Interviewer: What is the target?

Designer: Quinol monooxygenase YgiN from Pseudonocardia endophytica, or possibly one domain of it. The binder is a nanobody.

Interviewer: Here is the target sequence: MVARYRTAPADADDVARLLVDYAPQVRDEPGCVSFVAARSPDDPASFVLLEHYRDQSAFDQHVNSEHYAAVARDKIRPLLTERAVEFYDTVE

And the starting nanobody, numbered sequentially rather than by an antibody scheme: QVQLVESGGGLVQAGGSLRLSCAASGSISDSYEMGWYRQAPGKQRELVAAIDSKGGIRYADSVKGRFTLSRDNAKNTVYLQMNSLKPEDTAVYYCNVDSPRMYWGQGTQVTVSS

This is the structural model for those sequences.
């Protein structure tokens, strides 16, 4: 899964800090293979999240987790002007 | 694409009530989240109330017991009943939907006078 975020410029540093706090909680999920949050060096208000879950059930558990609701939905989302998600299957 | 139609904002005296509505139209997945967020002058936008794809509802601590979120799935509409309004509830209230792309409404002003 690839998630793309954009913030207002004034909120970008806060979103980066929230992602630093959020990422370890996602990585602790049994079904999370990897989670990387990155910020564009040329556009500090632009972020990409590279997320890999074992299967659909693992992804469903991720979106139903307390840390998803408390951090991603309740704290990060209000600061986003844009959010889009694209799904991929690994070629392996 | 998704279009959001917000209504119900306005001016009200403290202790009064308002009901906000937000209807979502367009291509929405069967598993979507909707909710209300607000932004007061000089502050960041914050959660007010949101409902997840399974019907679980979360409220900000500042509004618990006073605000009630409900959803009409047949109309893809969420309602925010706001009771016992306080001056600190004064803000622009934004509807949000997320599935799989996020959309914000234009916002509706709520002003609570003392």
């Amino acid at each position: 899964m690839v998630a793309r975020y954009r913030t207002a410029p004034a909120d970008a540093d806060d979103v980066a800090r929230l992602l630093v706090d959020y990422a370890p909680q996602v990585r602790d999920e049994p079904g999370c293979v990897s989670f990387v949050a990155a910020r564009s060096p040329d556009d500090p208000a632009s972020f990409v999240l590279l997320e890999h879950y074992r299967d659909q059930s693992a992804f469903d558990q991720h979106v139903n987790s307390e840390h998803y609701a408390a951090v991603a939905r309740d704290k990060i989302r209000p600061l986003l002007t844009e959010r889009a998600v694209e799904f991929y299957d690994t070629v392996e | 694409q998704v279009q959001l139609v917000e209504s119900g904002g306005g001016l009200v005296q403290a202790g009064g009530s308002l009901r906000l509505s937000c209807a979502a139209s367009g291509s929405i997945s069967d598993s979507y989240e909707m909710g209300w967020y607000r932004q007061a002058p000089g502050k960041q936008r914050e959660l007010v109330a949101a409902i997840d794809s399974k019907g679980g509802i979360r409220y900000a601590d500042s509004v618990k017991g006073r605000f009630t979120l409900s959803r009409d799935n047949a109309k893809n509409t969420v309602y925010l009943q706001m009771n016992s309004l306080k001056p600190e509830d004064t803000a622009v209230y934004y509807c949000n939907v997320d599935s799989p792309r996020m959309y914000w409404g234009q916002g509706t002003q709520v002003t609570v006078s003392s």

Where is the site?

Designer: Mainly on the target's helical residues between N64 and L79 and the strand from T81 to V85, with D11 and D14 also involved. It mixes acidic patches with three arginines, R73, R77 and R83. However believable, every structure and binding effect here is computed, not measured.

Interviewer: How is binding affected by K54R, P100T and R101I together?

Designer: Positively, in the prediction. In CDR2, R54 adds a hydrogen bond to the target's N64. In CDR3, T100 keeps the backbone bond to target V85, I101 only grazes the strand, and binder S99 gains a backbone hydrogen bond to target R83. Removing a positive charge near that arginine may help, but no change is isolated. This mutant becomes the running best.

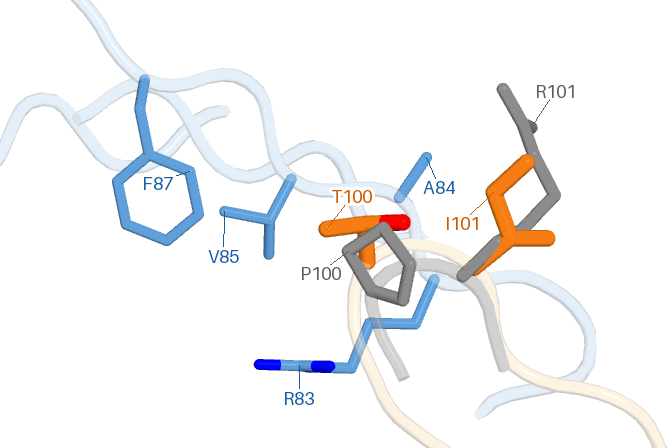
P100T and R101I beside target R83, A84 and V85, with old side chains gray, new ones orange and target residues blue. Only one of the repeated predictions is pictured each time, with dashes for its possible hydrogen bonds; some don't hold up in repeat predictions, and the text doesn't count them.

Interviewer: If I introduce R54Y, T100Y and I101G, does binding go down?

Designer: Yes, it's predicted to drop sharply. Y54 moves its hydrogen bond to target D60 and Y100 packs against target F87, but binder S99 loses its bond to the strand. Glycine may leave CDR3 too flexible, though the changes can't be separated.

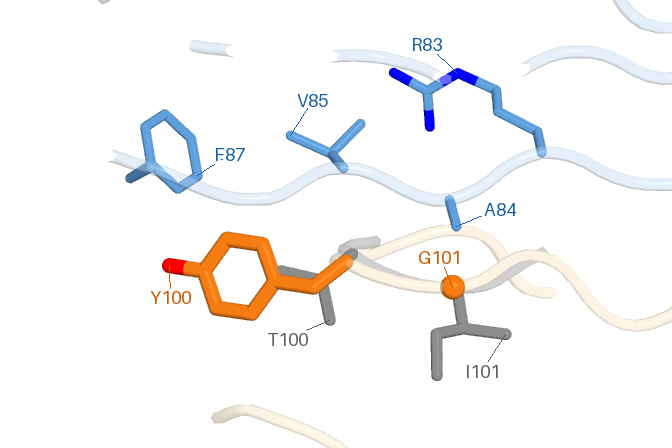
T100Y and I101G near target R83, V85 and F87.

Interviewer: Does the R54Y, R58Y, I101L mutant represent an improvement?

Designer: No, predicted binding is neither better nor worse. Y54 hardly reaches target N64, while L101 settles against target A84. In CDR2, Y58 gives up salt bridges to the target's E66 and D74, but also removes a positive charge beside its R73. Gains and losses may cancel. The running best stays.

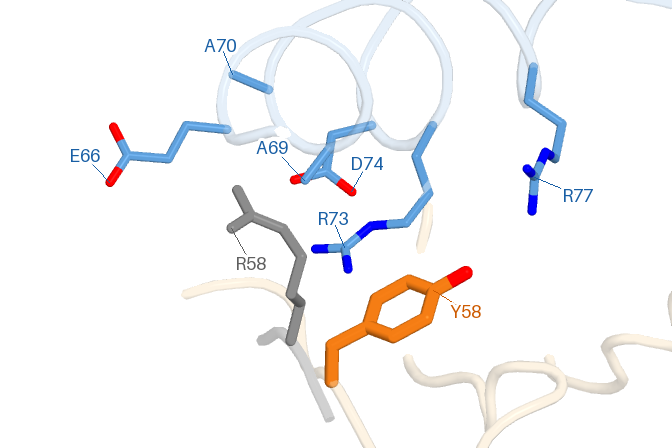
R58Y with target E66, R73 and D74.

Interviewer: After R58L, N96S and I101P, does it bind more or less avidly?

Designer: Far less avidly, the prediction suggests. Leucine can't form the salt bridges, S96 in CDR3 has no lasting contact, and proline may distort that loop. The whole binder shifts, and despite some new contacts, its framework Q44 loses the target's D11, D14 and L79.

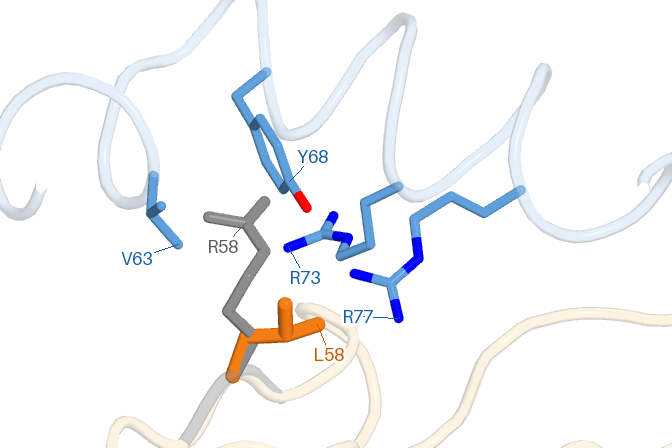
R58L near target Y68 and R73, with the old binder overlaid on the mutant's pose.

Interviewer: Label R58Y, T100G and M102Q as gain, loss or neutral.

Designer: A large predicted loss. The salt bridges from 58 go, though G100 keeps its backbone bond. M102, in CDR3, lies against the target's R77, L80, E82 and R83; glutamine hydrogen-bonds to the backbone there but packs only against R83. A polar side chain may suit that surface poorly.

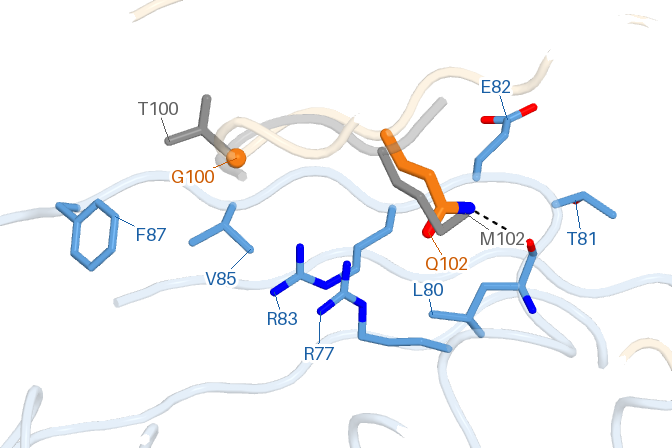
M102Q and T100G along target L80, R83 and V85.

Interviewer: With R58K and M102V, would it lose grip?

Designer: Yes, its predicted grip loosens greatly, and no reliable pose emerges, so there are no contacts to compare. Lysine keeps the charge, while valine lacks methionine's reach, but either change could be responsible.

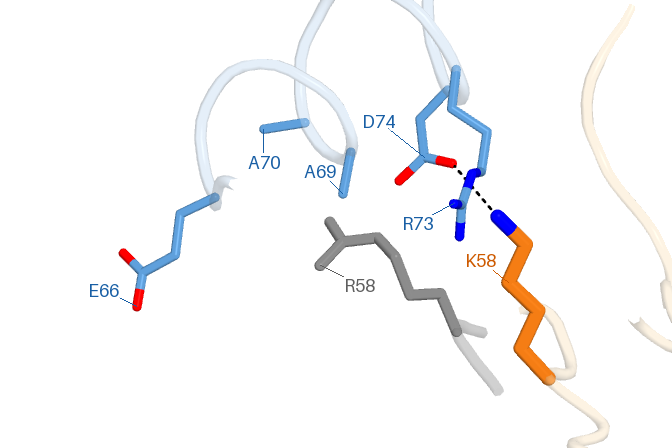
R58K near target E66, R73 and D74.

Interviewer: What do A50E and S99Q do to binding?

Designer: They're predicted to weaken it. Position 50 in CDR2 goes from no stable contact to a salt bridge with target R77. However, Q99 loses serine's bond to target R83, and binder L47 and R54 lose packing. An extra charge pair doesn't guarantee a gain.

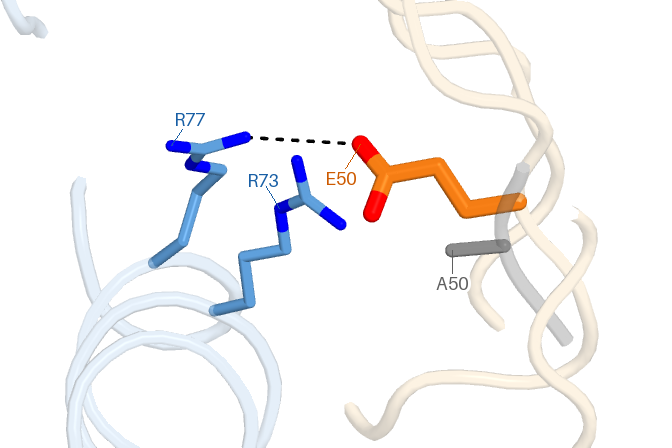
A50E with target R73 and R77.

Interviewer: And if I introduce I101D, does binding go down?

Designer: Yes, the computed binding drops. Aspartate packs against target A84 but forms no salt bridge with neighbouring R83, and binder R45, L47 and R54 all lose packing. Perhaps an unpaired charge here disturbs how the binder sits.

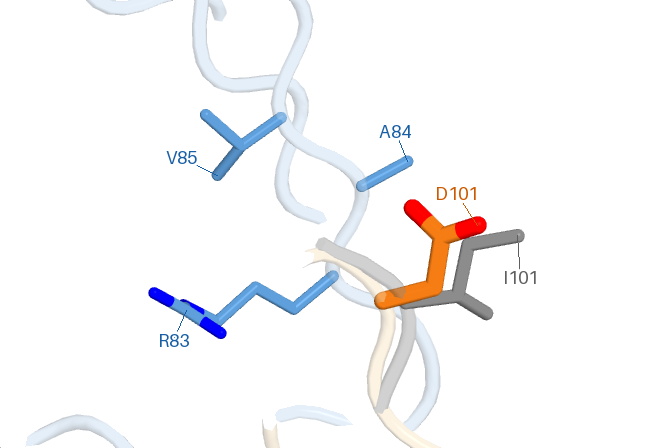
I101D beside target R83, A84 and V85.

Interviewer: Is R54S an improvement?

Designer: No, predicted binding is about the same. Serine loses both the hydrogen bond and the packing with target N64, so that contact appears dispensable.

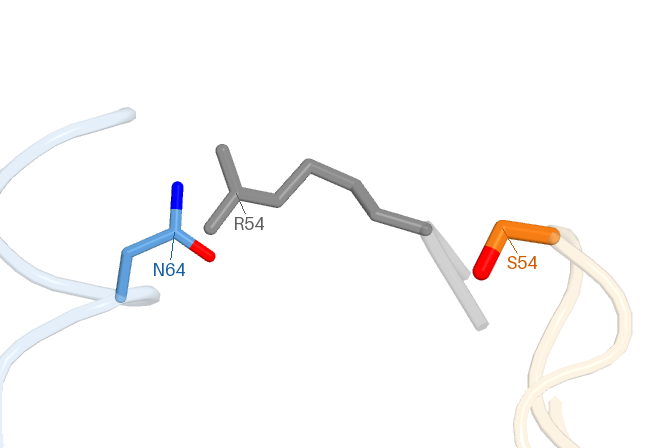
R54S and target N64.

Interviewer: After D52S, N96R and M102L, is binding more or less avid?

Designer: Much less, by prediction, with no trustworthy pose. Beforehand, binder D52 in CDR2 only brushes target R73, and binder N96 brushes target R77. Arginine at 96 might repel R77, and branched leucine might not fit methionine's place, but no contacts confirm either idea.

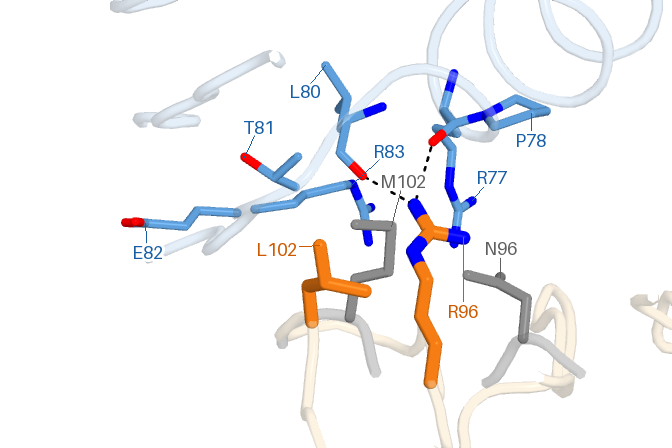
M102L and N96R near target R77, L80 and R83.

Interviewer: Gain, loss or neutral for I101L alone?

Designer: Neutral, as modelled. Leucine packs against target A84, which isoleucine only skims, without evident benefit. Either hydrophobic side chain seems acceptable, and isoleucine stays.

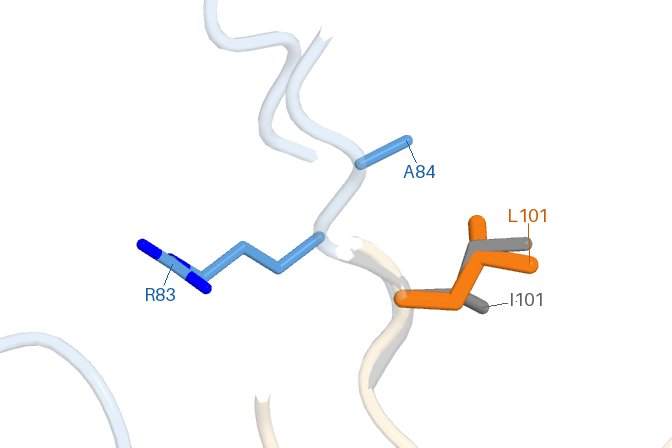
I101L beside target R83 and A84.

Interviewer: Would D52W, D98T and T100K loosen its grip?

Designer: No, the expected grip stays about the same. T98 in CDR3 still packs against the target's R77 and R83 but loses both salt bridges. Meanwhile W52 packs against the target's V63, Y68 and R73, and K100 against its V85 and F87. The added packing may compensate. None is kept.

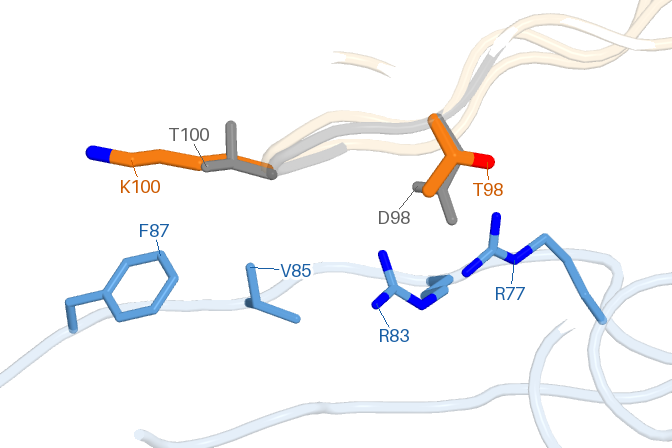
T100K and D98T with target R77, R83, V85 and F87.

Interviewer: How is binding affected by D52G and R54K?

Designer: Positively, according to the prediction. K54 packs against target N64 without arginine's hydrogen bond, and G52 still scarcely touches target R73. The gains lie elsewhere: binder E33 now hydrogen-bonds and packs with target Y68, and binder A50 meets target R73. Glycine may allow a closer approach, though it isn't tested alone. This becomes the running best.

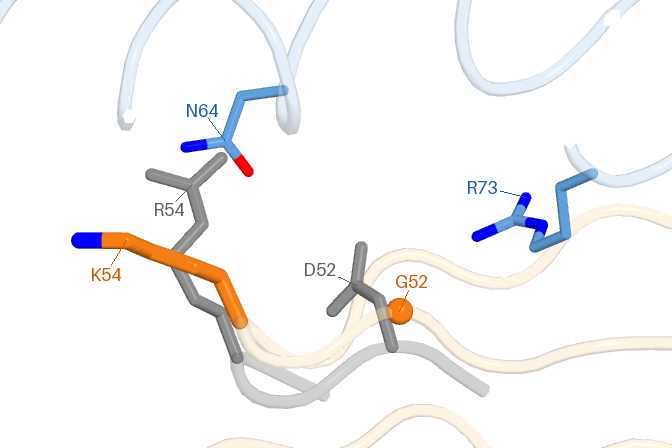
R54K and D52G near target N64 and R73.

Interviewer: If I introduce M34A and R58Y, does binding go down?

Designer: Yes, it's predicted to fall. Position 34, in CDR1, has no lasting target contact either way. Y58 packs against the target's A69 and R73 but loses the salt bridges to its E66 and D74, the likelier cause.

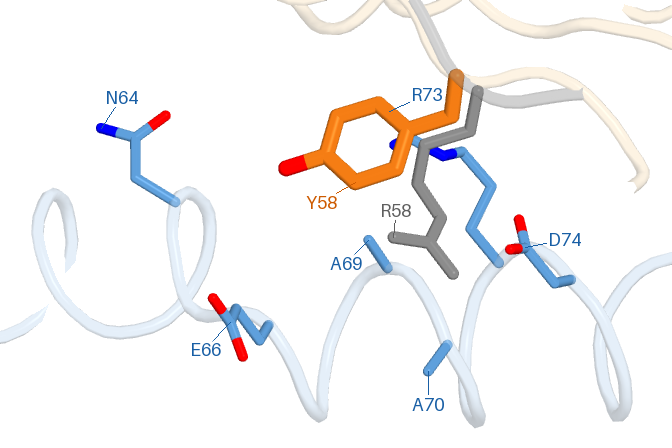
R58Y with target E66, A69, R73 and D74.

Interviewer: Does M34A alone represent an improvement?

Designer: Yes, a predicted improvement, and it becomes the running best. The contacts don't explain it: A34 stays away from the target, and binder R58 even loses packing on target R73. The result does point to R58Y as the cause of the previous drop.

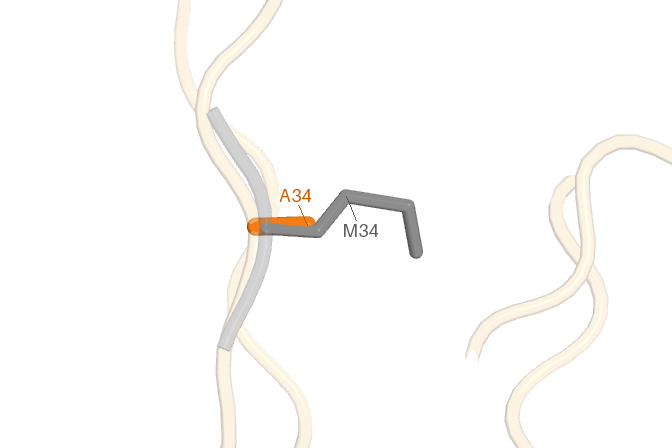
M34A, with no target residue near enough to draw.

Interviewer: After S99A, does it bind more or less avidly?

Designer: Apparently neither; computed binding looks unchanged. Alanine loses the backbone hydrogen bond to target R83, so losing that bond probably doesn't explain the earlier declines by itself. Serine stays.

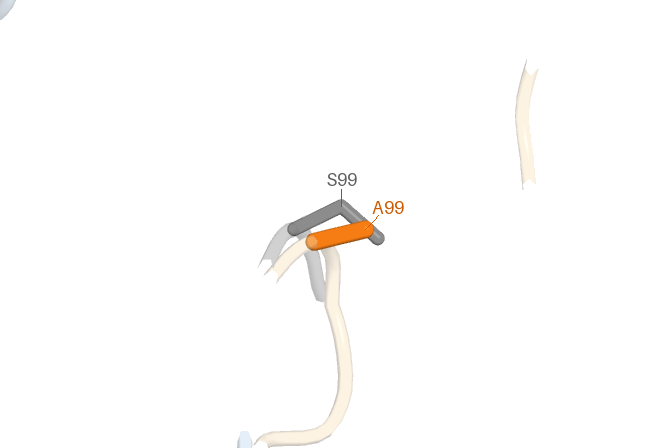
S99A, with no target residue near enough to draw.

Interviewer: Label R58M as gain, loss or neutral.

Designer: A predicted loss. Methionine is long enough to pack against the target's A69 and R73, but can't pair with its E66 and D74. In this design, arginine's charge seems worth the repulsion from target R73.

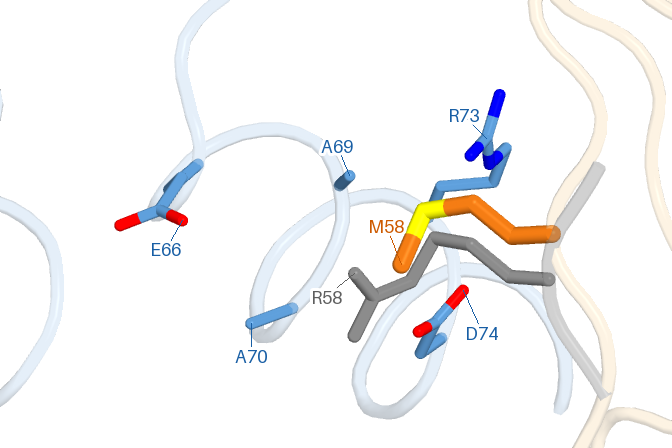
R58M with target E66, A69, R73 and D74.

Interviewer: Would M102Y make it lose grip?

Designer: Yes, the modelled grip loosens greatly. Tyrosine gains a hydrogen bond to the backbone of target R77, but loses packing on the target's L80 and T81 and the backbone bond with its R83. Binder S99 and T100 lose their strand bonds too. The rigid ring probably pushes CDR3 away from the strand.

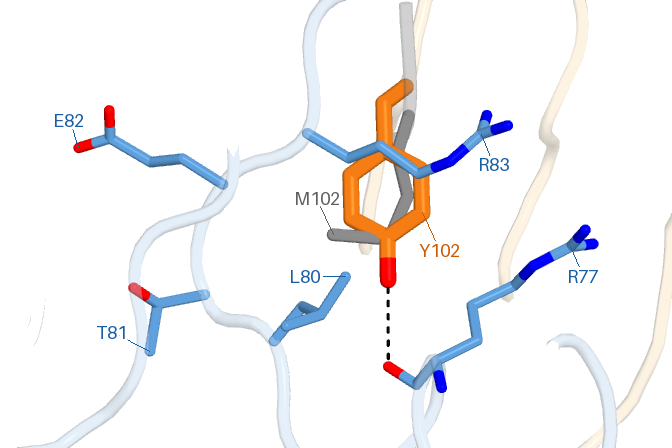
M102Y with target R77, L80, T81 and R83.

Interviewer: Which design is best overall?

Designer: The one carrying M34A, D52G, P100T and R101I, with position 54 back to lysine. It's predicted to bind far better than the start, with a confidently modelled interface.

Its sequence is: QVQLVESGGGLVQAGGSLRLSCAASGSISDSYEAGWYRQAPGKQRELVAAIGSKGGIRYADSVKGRFTLSRDNAKNTVYLQMNSLKPEDTAVYYCNVDSTIMYWGQGTQVTVSS

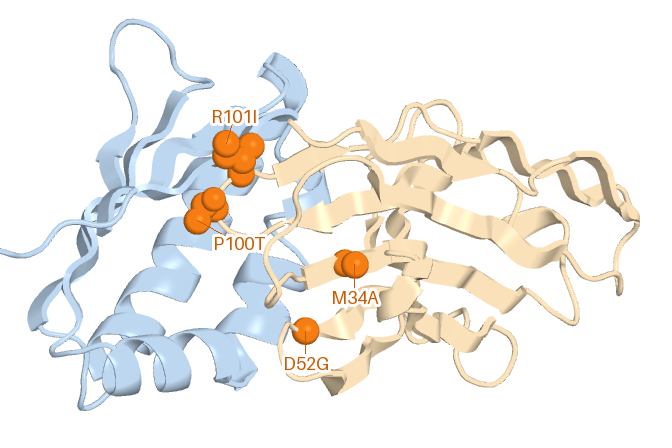
The final complex, with the target pale blue, the binder pale orange and side chains that differ from the start as orange spheres.

Interviewer: So what does this target want from a binder?

Designer: The predictions favor a CDR3 that pairs its backbone with the target's R83 and V85, with slender, flexible methionine at 102. Every mutant replacing that methionine fares far worse, although only tyrosine is tested alone. They also favor arginine at 58, bridging the target's E66 and D74, though one combination tolerates tyrosine.

The binder's acidic E33 and D98 meet target R77, with D98 also reaching R83, although one mutant does without that residue's charge. Framework Y37, R45 and W104 pack around target P78, and binder Q44 bonds to the target's D11 and D14; these framework positions are never varied.

The favored design has alanine at 34, glycine at 52 and a hydrophobic residue at 101, while 54 tolerates serine and 99 alanine. The predictions argue against aspartate at 101, a bulky ring at 102, and trading the charge at 58 for packing alone.